Engineer: The target is a LytTR family DNA-binding domain-containing protein from Actinomycetes.

Target sequence: PEEQPRRVVGVRENRMVLLRLPEVLFAESDGNDVWLSTDQGRLRAASPGLDKLDHELTHAGFLRVHRQYVVNLNRIREVERREKGELILVMDDHENTMVPVSRRNARAVRLALGI

Starting nanobody, numbered sequentially: QVQLQESGGGLVQPGGSLRLSCTASESISDFLRVGWYRQISGKERELVARIRSSDGTIDYSDSVKGRFTITRDNTKNTVYLQMNSLKRGDTAVYYCNANIMIDDRIKKIWGQGTQVTVSS

Analyst: All the structures and effects we discuss are computer predictions, not measurements.

Engineer: What does Arg52→Val do in the binder's CDR2?

Analyst: Predicted affinity holds about level, so the starting design remains the incumbent. Arginine forms salt bridges with the target's Glu78 and Glu80, while valine only grazes Glu80. A new contact between binder Met101 and target Arg82 may offset the loss.

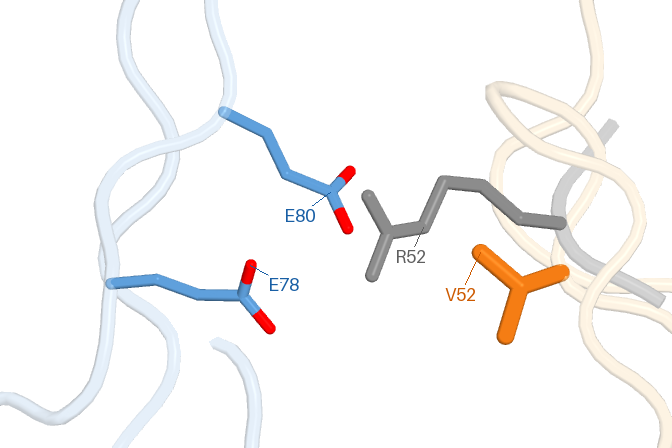
Arg52→Val near target Glu78 and Glu80, with the old side chain gray, the new one orange and target residues blue. In every panel, a dashed line is a polar contact in that particular model; only those that persist from model to model count as bonds in the text.

Engineer: And Lys108→Leu, in CDR3?

Analyst: Predicted affinity falls, and lysine stays. It pairs with Glu95 in a target loop, whereas uncharged leucine finds no lasting partner. Losing that salt bridge is the likely cost.

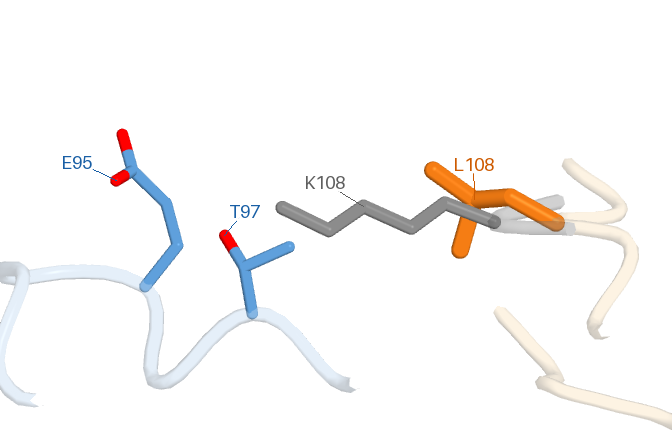
Lys108→Leu with target Glu95 and Thr97.

Engineer: How about Leu32→Arg in CDR1?

Analyst: That lowers predicted affinity. Leucine rests against Ile88 and Met98 on the target's strands. Arginine keeps both contacts and adds a salt bridge to target Glu80, but binder Ile106 loses Ile88. A long, charged side chain probably suits this hydrophobic patch poorly.

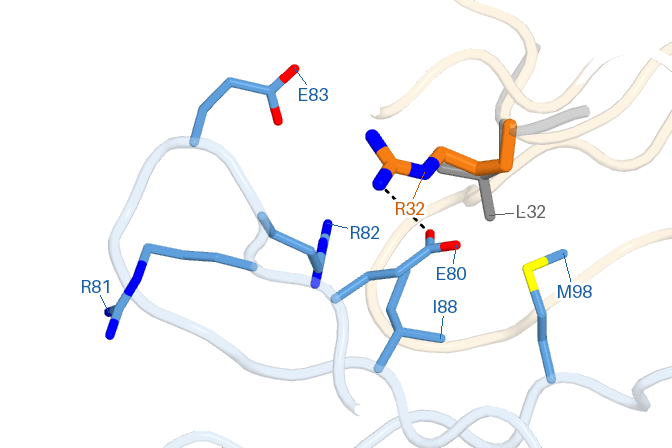
Leu32→Arg among target Glu80, Ile88 and Met98.

Engineer: What if Leu32→Ala comes with Arg52→Ile?

Analyst: Predicted affinity falls with the pair. Alanine hardly reaches the target's Ile88 and Met98, and isoleucine gives up the salt bridges to Glu78 and Glu80. Since valine is tolerated at 52, I suspect the lost leucine packing, but the changes aren't separated.

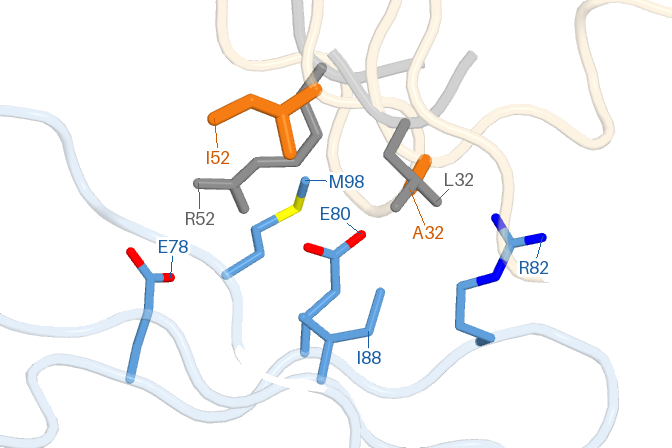
Leu32→Ala and Arg52→Ile with target Glu78, Glu80, Ile88 and Met98.

Engineer: What happens with Arg105→Leu in CDR3?

Analyst: Predicted affinity rises, making this variant the incumbent. Arginine has a salt bridge to target Glu28 and a hydrogen bond to Gln68. Leucine instead lies against His66, while binder Met101 gains contacts with target Arg82 and Pro100. Nonpolar packing seems worth more here than those polar links, which must compete with water.

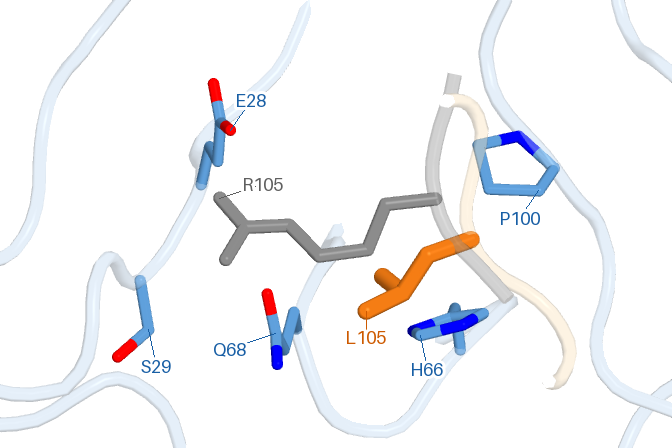
Arg105→Leu beside target Glu28, His66 and Gln68.

Engineer: Building on that, Ile106→Val next door?

Analyst: Predicted affinity barely moves, and isoleucine stays. Valine, one carbon shorter, loses the target's Ile88 but still covers Met98 and Pro100. Both side chains are hydrophobic and branch next to the backbone, which may preserve the fit.

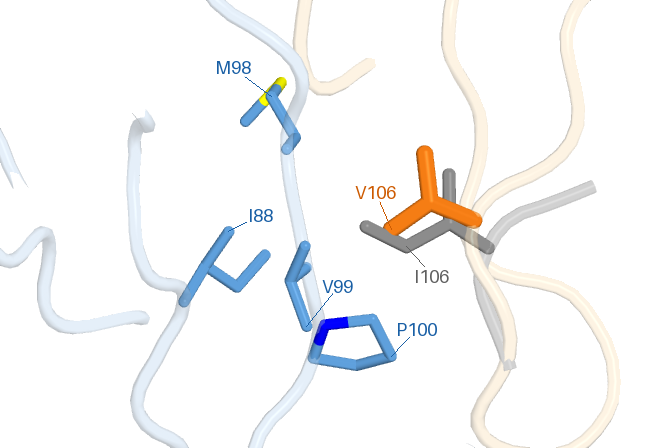
Ile106→Val against target Ile88, Met98 and Pro100.

Engineer: What about Phe31→Leu in CDR1?

Analyst: Predicted affinity is essentially unchanged, as is the incumbent. Neither side chain touches the target consistently. Other binder contacts rearrange, with Arg33 trading target Glu80 for the backbone of Asn96, to no apparent net gain.

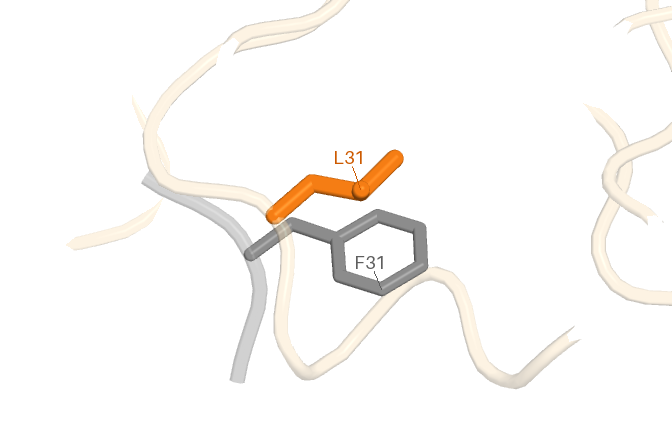
Phe31→Leu, with no target residue close enough to draw.

Engineer: And Ile106→His?

Analyst: Predicted affinity falls sharply. The model cannot place this binder reliably, so there are no new contacts to interpret. A polar ring is plausibly a poor substitute for isoleucine against the target's nonpolar Ile88, Met98 and Pro100.

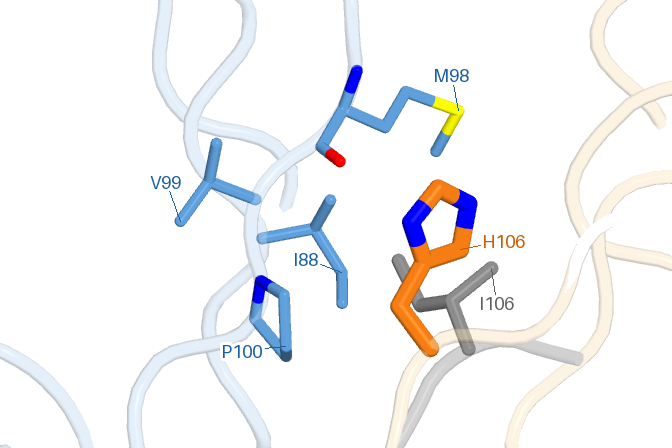
Ile106→His with target Ile88, Met98 and Pro100.

Engineer: Suppose we combine Arg33→Val in CDR1 with Ile106→Leu?

Analyst: There is a large fall in predicted affinity, and the binder's placement is uncertain. In the incumbent, Arg33 pairs with target Glu80, and both residues touch Met98. Valine removes a charge and leucine shifts a branch point; either could be responsible.

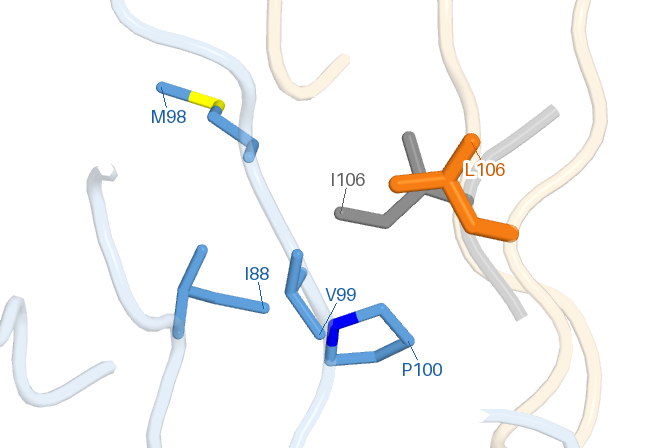
Ile106→Leu with target Ile88, Met98 and Pro100.

Engineer: How does Met101→Leu fare in CDR3?

Analyst: Predicted affinity rises, and we have a new incumbent. Methionine touches the target's Arg82, Ile88 and Pro100; leucine settles on Glu86 and Ile88. Meanwhile binder Arg33 leaves target Glu80 to hydrogen-bond with Asn96's backbone, and binder Arg50 bonds to Glu95's backbone. Those bonds also appear with Phe31→Leu without benefit, so leucine's more compact fit is the likelier cause.

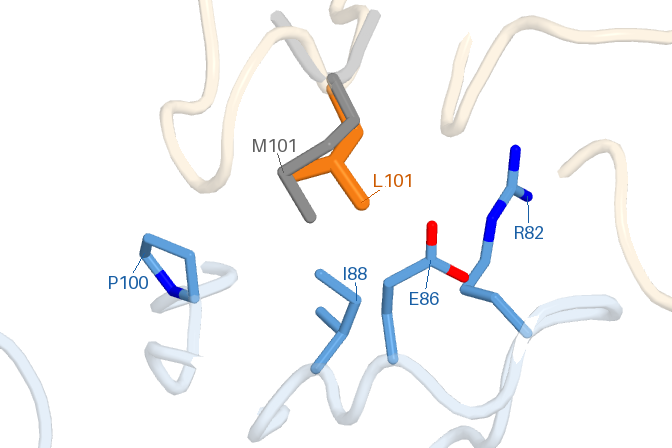
Met101→Leu near target Arg82, Glu86, Ile88 and Pro100.

Engineer: From there, Leu32→Phe?

Analyst: Predicted affinity drops steeply. Leucine now spans the target's Arg82, Ile88 and Met98, but phenylalanine misses Met98, and binder Arg33 loses its bond to target Asn96. The ring is hydrophobic, yet probably the wrong shape for this space.

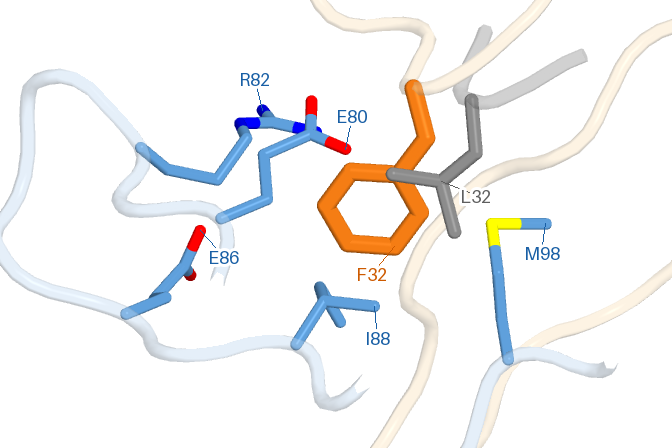
Leu32→Phe among target Arg82, Ile88 and Met98.

Engineer: What about Arg50→Glu in CDR2, together with Ile106→Met?

Analyst: Predicted affinity falls a long way. Glutamate loses arginine's hydrogen bond to the backbone of target Glu95 and brings negative charge toward that acidic residue. Methionine still touches target Met98 and Pro100, but the binder shifts and its Leu32 leaves Arg82 and Ile88. Neither change can be blamed alone.

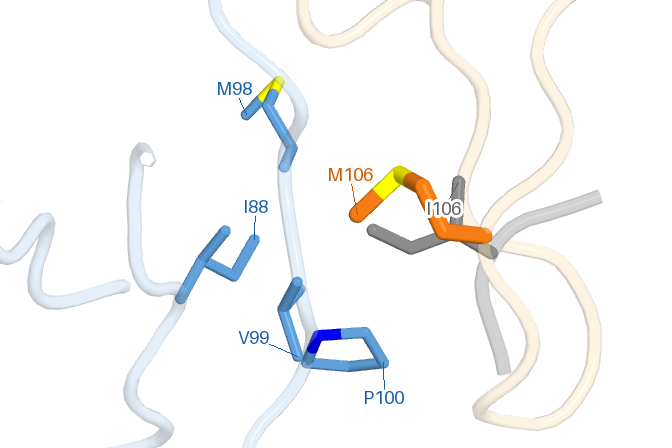
Ile106→Met against target Ile88, Met98 and Pro100.

Engineer: And Arg50→Val with Ile106→Leu?

Analyst: This pair also brings a large fall in predicted affinity. Valine loses the bond to target Glu95, while leucine keeps Met98 and Pro100 but not Val99. The binder moves, and its Arg52 parts from target Glu80. Both variants containing Leu106 fare badly, which casts suspicion on it, though each also removes an arginine.

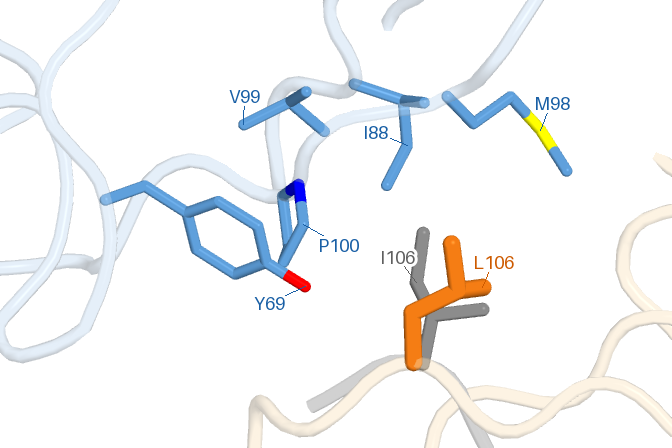
Ile106→Leu near target Met98, Val99 and Pro100.

Engineer: What comes of Ile28→Leu in CDR1 plus Leu105→Phe?

Analyst: Predicted affinity rises, and both changes enter the incumbent. Position 28 has no stable target contact either way. Leu105 by now only brushes the target, whereas phenylalanine lies against His66, Arg67 and Gln68. The broader ring may explain the gain, but the change at 28 could help too: neighboring binder Ser29 gains a backbone hydrogen bond to target Arg82. Binder Asp104 also gains a salt bridge to target Arg103.

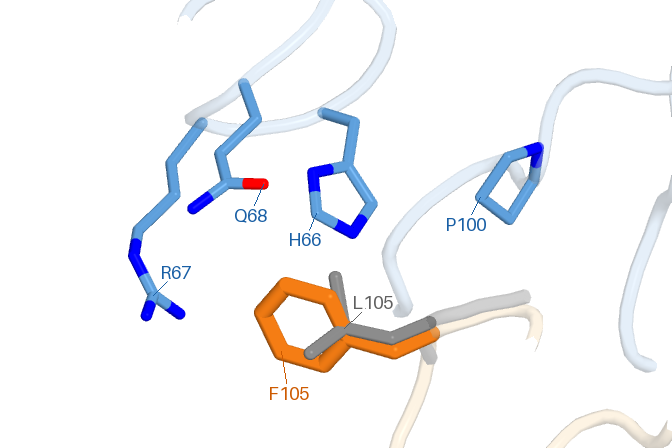
Leu105→Phe beside target His66, Arg67 and Gln68.

Engineer: On that background, Arg52→Ser?

Analyst: Predicted affinity falls. Serine loses the salt bridges to target Glu78 and Glu80 and the packing on Met98, and binder Asp55 ends up near the like-charged Glu78. Valine's earlier neutral result suggests that arginine's value depends on its surroundings, or that side-chain bulk matters as well as charge.

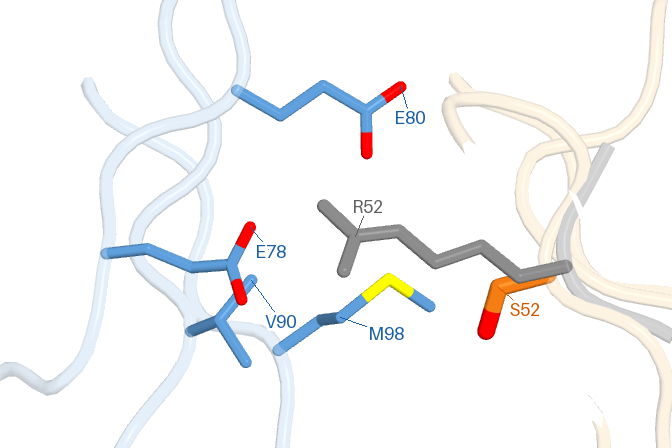
Arg52→Ser with target Glu78, Glu80 and Met98.

Engineer: How about Leu101→Gln?

Analyst: Down goes predicted affinity, by a wide margin. Glutamine hydrogen-bonds to target Arg82 but abandons the packing on Glu86 and Ile88, and binder Ser29 loses its own bond to Arg82. A polar contact apparently cannot replace the hydrophobic cover over Ile88.

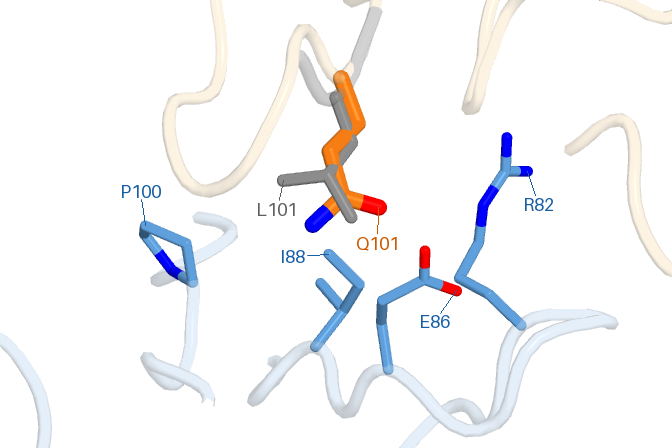
Leu101→Gln near target Arg82, Glu86 and Ile88.

Engineer: And Leu32→Met?

Analyst: Predicted affinity falls heavily. Methionine touches the same target residues, Arg82, Ile88 and Met98, so its own contacts don't explain this. Binder Ser29 and Arg33 lose their hydrogen bonds to Arg82 and Asn96, hinting that leucine's shape helps position CDR1.

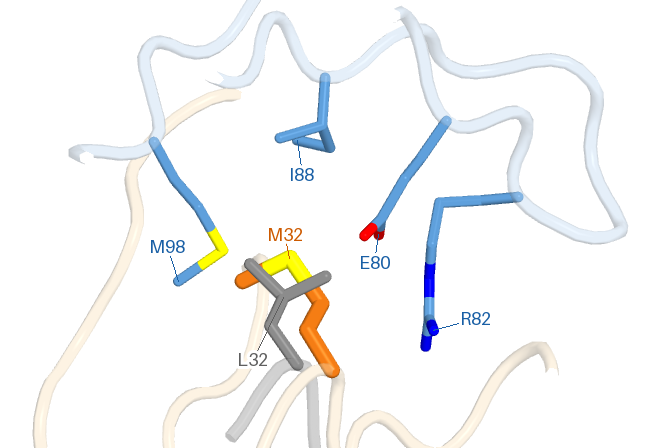
Leu32→Met among target Arg82, Ile88 and Met98.

Engineer: What does Arg33→Tyr do?

Analyst: It causes a steep fall in predicted affinity. Tyrosine keeps the contact with target Met98 but loses the hydrogen bond to Asn96's backbone. Arginine's reach and positive charge probably matter here, where it can engage either that backbone or target Glu80.

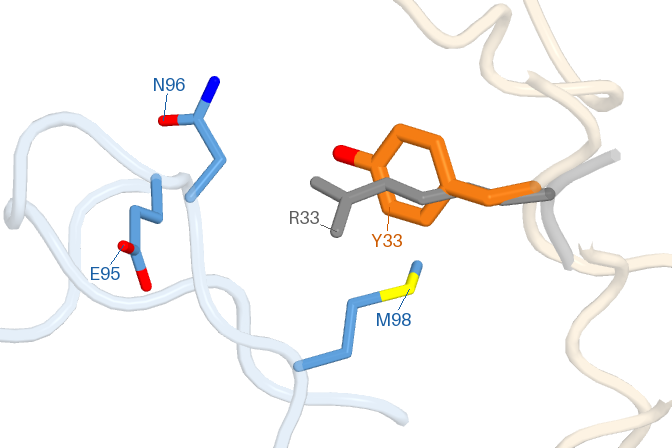
Arg33→Tyr with target Asn96 and Met98.

Engineer: And Leu32→Pro combined with Leu101→Tyr?

Analyst: Predicted affinity falls far below the incumbent's. Proline keeps the target's Ile88 and Met98 but loses Arg82. Tyrosine adds Arg82, Pro100 and a hydrogen bond to Val101's backbone, yet binder Ser29, Arg33 and Arg50 all lose hydrogen bonds to the target. Proline may distort CDR1, or tyrosine may crowd the site; the pair doesn't tell us which.

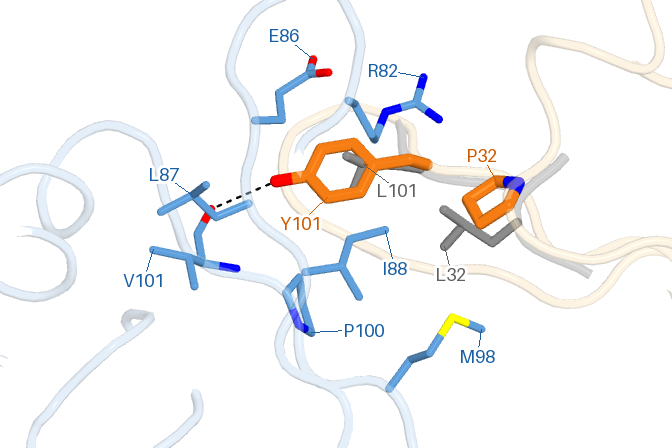
Leu32→Pro and Leu101→Tyr with target Arg82, Ile88, Met98 and Val101.

Engineer: Which design comes out best?

Analyst: The one carrying Ile28→Leu, Met101→Leu and Arg105→Phe, the last by way of leucine. Its predicted affinity is far above the starting design's, and its interface is modelled with confidence.

Final sequence: QVQLQESGGGLVQPGGSLRLSCTASESLSDFLRVGWYRQISGKERELVARIRSSDGTIDYSDSVKGRFTITRDNTKNTVYLQMNSLKRGDTAVYYCNANILIDDFIKKIWGQGTQVTVSS

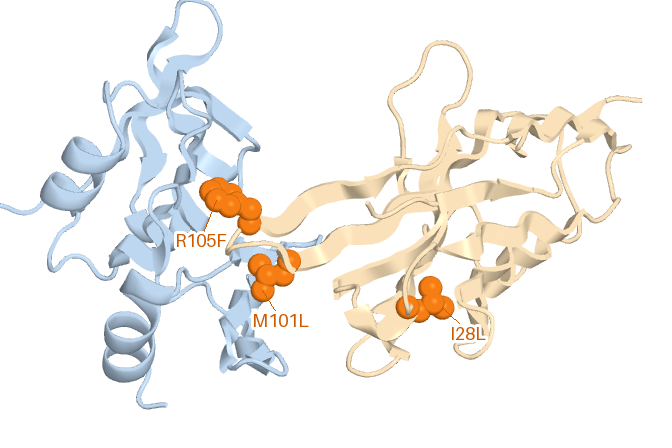
The final complex, with the target pale blue, the binder pale orange and side chains that differ from the start as orange spheres.

Engineer: So what does this target want from a binder?

Analyst: The predictions favor closely fitted aliphatic side chains over the target's Ile88, Met98 and Pro100: leucine at binder positions 32 and 101, and isoleucine at 106, where valine is also tolerated. At 105 they favor a nonpolar side chain near target His66, with phenylalanine in the best design.

Around that core, they favor keeping the binder's positive residues: Arg33 toward target Asn96, Arg52 toward Glu78 and Glu80, Lys108, which initially pairs with Glu95, and probably Arg50, though it changes only in pairs. Binder Asp104 links to target His66 and Arg103, but its importance is untested.

They argue against polar or charged side chains on the hydrophobic patch, and against treating hydrophobic residues as interchangeable, especially at 32. An added salt bridge or hydrogen bond is no sure gain in predicted affinity when it disturbs the surrounding fit.